Nanobody design against a helical face of a TIM barrel protein

The site on this xylose isomerase-like TIM barrel domain-containing protein, from the PVC group, posed a problem of mixed chemistry. Its helices and neighbouring loops carried arginines and glutamates alongside leucine and aromatic rings, so a binder had to cover nonpolar surface while accommodating charges of both signs.

The target sequence was: MSFCTAINCIDGRVQLPVIRYLQERWGTLYVDVVSEAGPVRSLSDSADSEARRSILRRVGTSIEAHRSRGVAVVAHADCAGNPVDDEQQRRELALSVDYIAESFPETPVLGLWVDAQSSVAEVCSRRGSLDTRG

The starting nanobody was: QVQLVESGGGLVQAGGTLKLSCAASGSDLDIDFMAWYRQAPGKQRELVASIFDNGTTLYADSVKGRFTISKDNAENTLYLRMNSLKPEDTAVYYCKALIFSGSHLRTYWGQGTQVTVSS

All structures and binding outcomes described here were computed, not measured. Residues are numbered sequentially along each chain, rather than by an antibody scheme.

At the start, D30 and D32 in the binder's CDR1 formed salt bridges with target R53 and R57, while binder F33, Y37, F52 and K96 gathered around target E64. In CDR3, F100 lay against target R53, L56 and R57, and L105 against target L56 and F104. Each design was made from the best one so far, called the template.

The first design combined D30E in CDR1 with L58N in CDR2, and ranked better. The longer acid reached target R57 as well as R53, whereas N58 gave up the leucine's contact with target A65 and found no steady partner. Elsewhere, binder T107 gained a hydrogen bond to the backbone of target S103, and binder W109 settled against target E106. The glutamate's reach may have helped, but neither mutation was tested alone. Both entered the template.

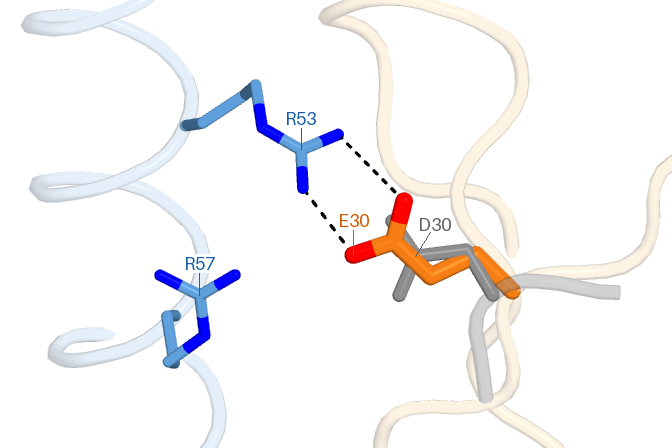
D30E is shown with target R53 and R57, with the old side chain gray, the new one orange and target residues blue. Throughout, dashed lines are the polar contacts of just the one model drawn; the text goes by what most predictions agree on, which may be fewer bonds.

G102Y and S103D, both in CDR3, were together predicted to be neutral. Y102 kept the backbone hydrogen bond to target R53, but its ring added no contact. D103 gained a salt bridge with target R52, perhaps offset by the cost of desolvating the charges. The template was unchanged.

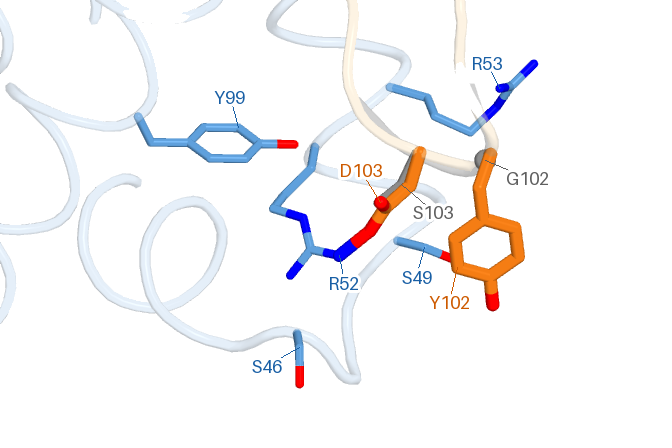
G102Y and S103D are shown with target S49, R52, R53 and Y99.

With F33Y in CDR1, the nanobody was less likely to bind, by the model. The ring still rested on target E64, and its new hydroxyl hydrogen-bonded to that residue. Binder H104 also gained a hydrogen bond to target E102, but binder T107 and W109 lost theirs to target S103 and E106. Accommodating the hydroxyl may have shifted the wider interface, and F33 stayed.

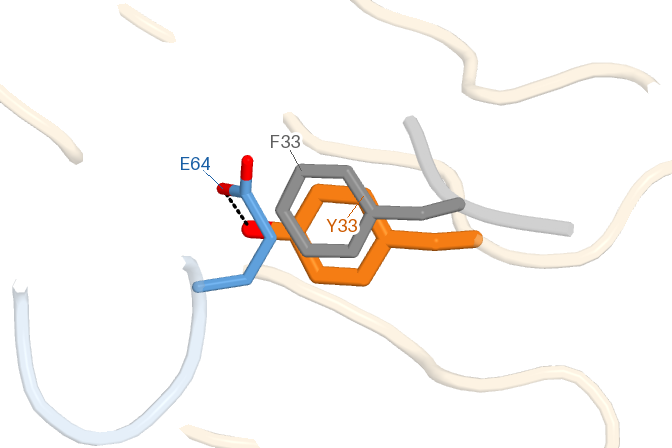
F33Y is shown with target E64.

E30K in CDR1 ranked far worse. The glutamate had paired with target R53 and R57, and with lysine there the complex could not be modelled reliably. Since both aspartate and glutamate had formed salt bridges here, repulsion from the arginines was the likely cause.

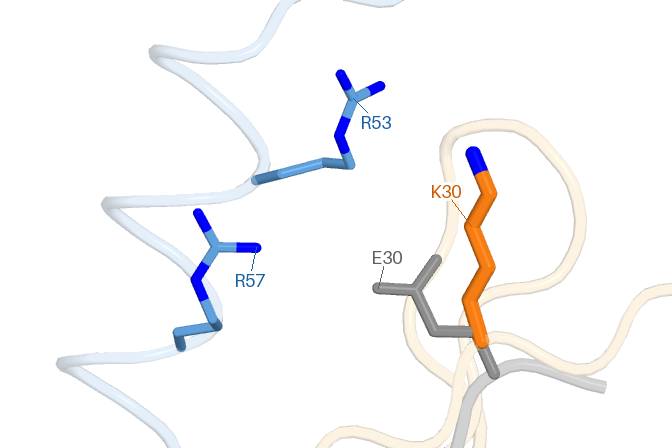
E30K is shown with target R53 and R57.

T107M in CDR3 ranked about level with the template and was not kept. Methionine exchanged the threonine's hydrogen bond to the backbone of target S103 for packing against target P105 and E106, apparently an even trade.

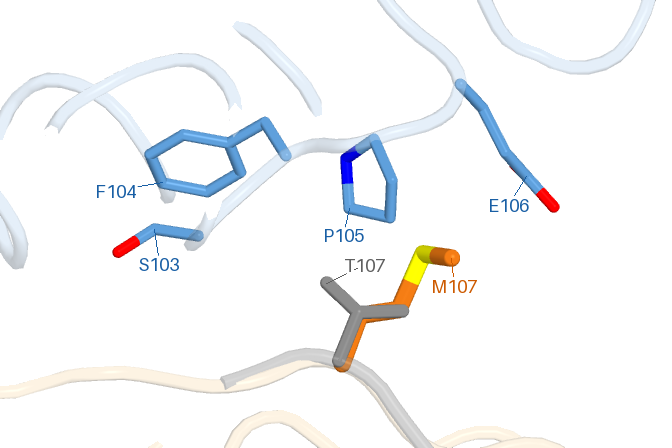
T107M is shown with target S103, F104, P105 and E106.

F52Y in CDR2 was predicted to be strongly deleterious. Phenylalanine had lain across target T61 and E64, but tyrosine touched only T61. Binder S103 lost its packing with target S49 and R53, and binder T107 its hydrogen bond, although binder H104 gained one to target E102. As at position 33, an added hydroxyl near target E64 seemed to disturb contacts well beyond its own.

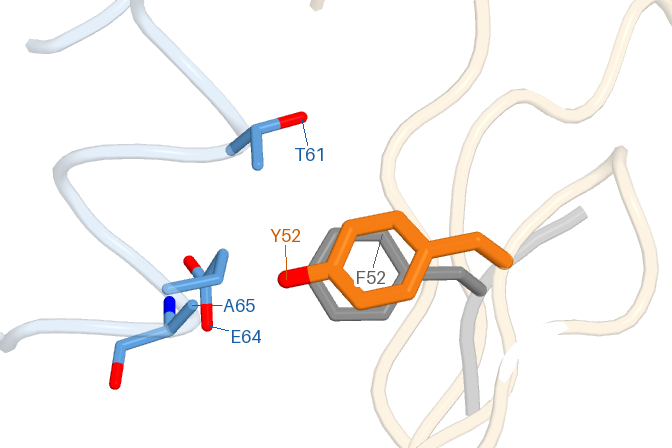
F52Y is shown with target T61, E64 and A65.

The CDR3 pair L98V and F100I made binding far less likely, by the model. L98 had only grazed target G60, E64 and F104, whereas F100 had covered target R53, L56 and R57. No dependable structure emerged for the mutant. Smaller, beta-branched side chains may have failed to fill this space, though the two effects could not be separated.

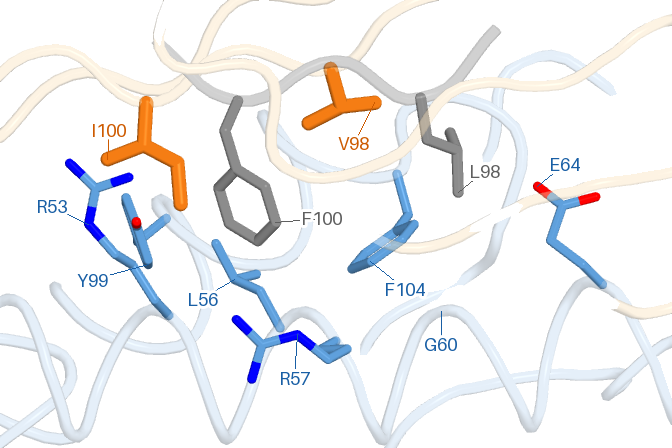
L98V and F100I are shown with target R53, L56, R57, G60, E64 and F104.

H104R in CDR3 left the ranking essentially unchanged. Arginine preserved the contact with target Y99 and added a salt bridge to target E102. Once again a new ion pair brought no predicted gain, and the template stood.

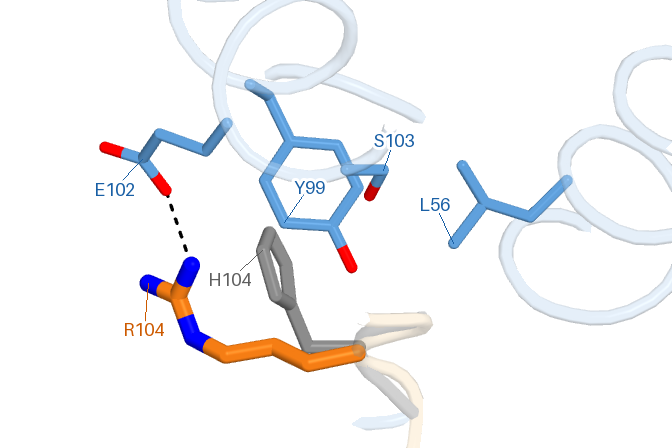
H104R is shown with target Y99 and E102.

S103N in CDR3 was predicted to be neutral and was not adopted. Like serine, asparagine sat against target S49 and R53 and hydrogen-bonded through its backbone to target Y99. That reliance on the main chain probably explained the position's tolerance.

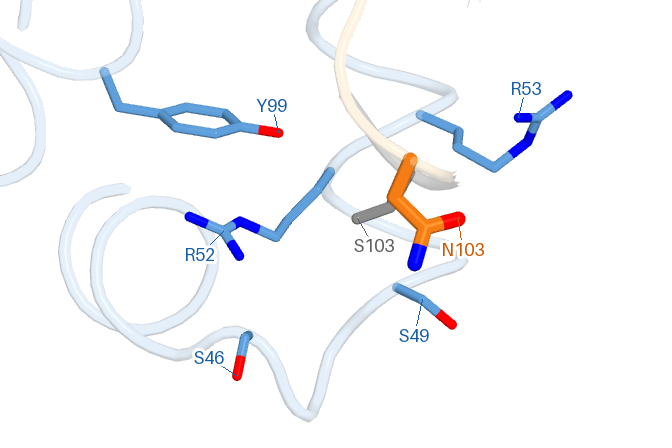
S103N is shown with target S49, R52, R53 and Y99.

H104D in CDR3 was predicted to be beneficial and joined the template. Aspartate remained against target Y99 and added a hydrogen bond to it. A short acceptor may have suited that tyrosine better than histidine or arginine did, and the nearby target R52 may also have favored a negative charge.

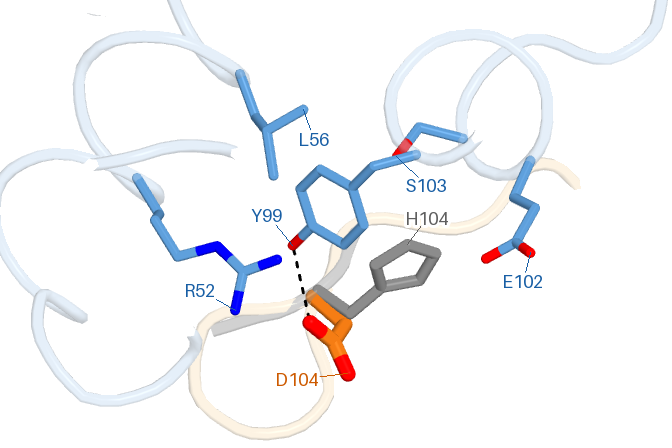
H104D is shown with target R52, Y99 and E102.

A design carrying D32N and F33E in CDR1 ranked far worse. N32 reduced the salt bridge with target R57 to a hydrogen bond, while E33 lay against target G60 and E64, bringing two carboxylates together. Binder D104 also lost its packing with target Y99, and new contacts from binder N58 and L98 did not compensate. Repulsion at E64 was a plausible cause, but the paired change left that unproven.

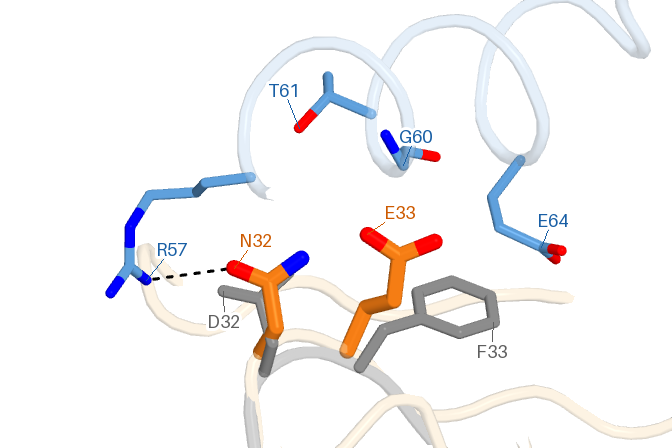
D32N and F33E are shown with target R57, G60, T61 and E64.

Combining F100L with S103N in CDR3 was predicted to be highly deleterious. Leucine held on to target R57 but lost R53 and L56. N103 lost target R52 and R53, and binder D104 its packing with target Y99, although binder D53 gained a salt bridge to target R57. Because S103N alone had been neutral on an earlier template, removal of the F100 ring was the likelier cause, consistent with the design containing F100I.

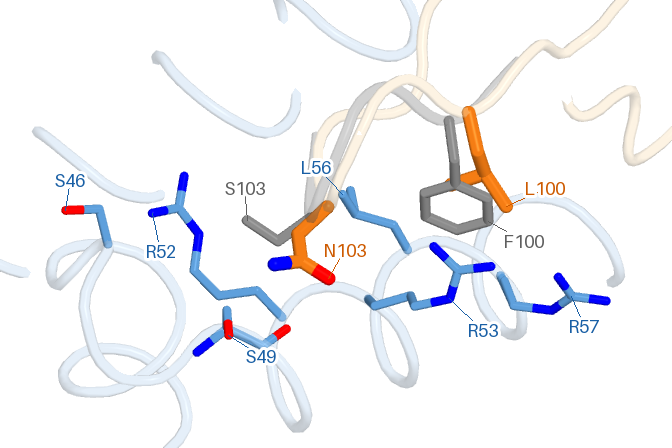
F100L and S103N are shown with target S49, R52, R53, L56 and R57.

D32W in CDR1 made the nanobody more likely to bind, by the model, and was carried forward. The salt bridge with target R57 disappeared, and the indole instead lay against R57 and G60. Glycine leaves open space on a helix, and arginine offers a broad surface to an aromatic ring, so covering this patch was probably worth more than the ion pair.

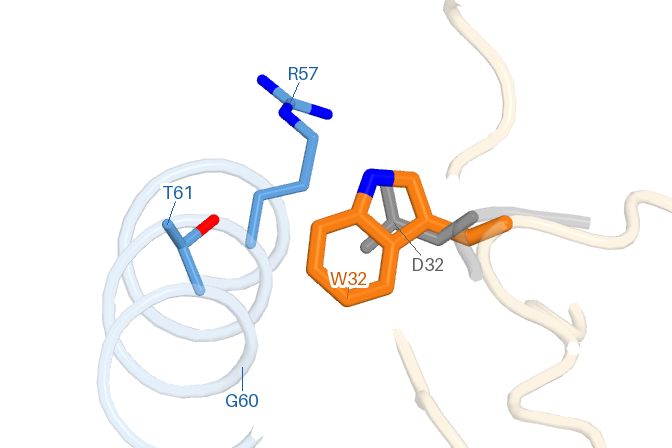
D32W is shown with target R57, G60 and T61.

L105H with R106Y, in CDR3, ranked far worse. Histidine still touched target L56 and F104 and hydrogen-bonded to the backbone of target S103, a residue that leucine had engaged through its own backbone. Position 106 only brushed the target before and after. A polar ring may have been a poor match for this nonpolar patch, but the modest contact changes did not explain so large a drop, and neither mutation was isolated.

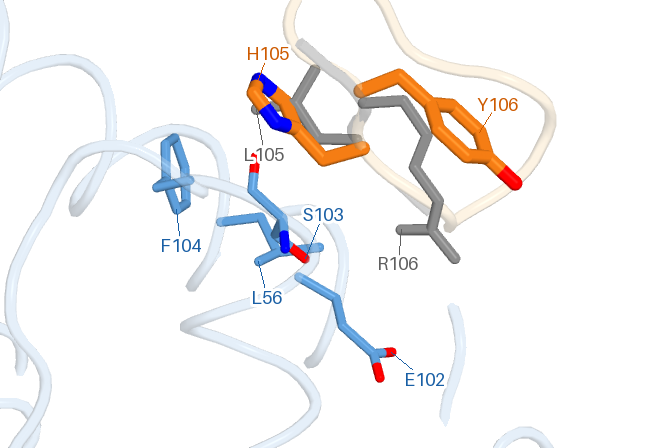
L105H and R106Y are shown with target L56, E102, S103 and F104.

D104W in CDR3 was predicted to be deleterious. In this template the aspartate had a salt bridge with target R52 as well as its hydrogen bond to target Y99. Tryptophan lost both while resting on target Y99 and E102, and binder L105 lost its backbone hydrogen bond to target S103. Here, bulk apparently could not replace the polar contacts.

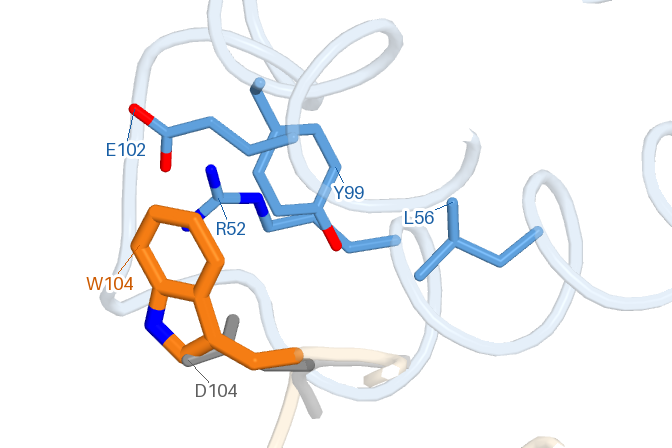
D104W is shown with target R52, L56, Y99 and E102.

The best design overall carried D30E, D32W, L58N and H104D. It ranked far better than the starting nanobody, and its interface was predicted with confidence.

Its sequence was: QVQLVESGGGLVQAGGTLKLSCAASGSDLEIWFMAWYRQAPGKQRELVASIFDNGTTNYADSVKGRFTISKDNAENTLYLRMNSLKPEDTAVYYCKALIFSGSDLRTYWGQGTQVTVSS

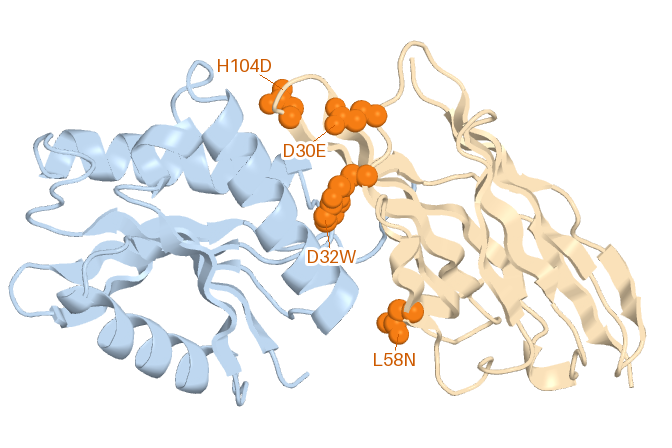
The whole final complex is shown with the target pale blue, the binder pale orange and the side chains that differ from the start as orange spheres.

Taken together, the predictions favored a binder with an aromatic and aliphatic centre: W32 over target R57 and G60, F33 on target E64, F52 on target T61, F100 across target R53, L56 and R57, and L98 and L105 beside target F104. Around it they favored well-placed acids, with E30 facing target R53 and D104 engaging target R52 and Y99. Binder K96, paired with target E64 and E106, and framework W109, against target E106 and R133, also belonged to the interface but were never varied.

Binder positions 102, 103 and 107 tolerated the substitutions tried, and an extra salt bridge did not in itself improve the ranking. The predictions disfavored a positive charge at binder position 30, hydroxyls on the rings at 33 and 52, and tryptophan at 104. On the less certain evidence of paired mutations, they also argued against an acid beside target E64, a smaller aliphatic residue in place of binder F100, and a polar replacement for binder L105.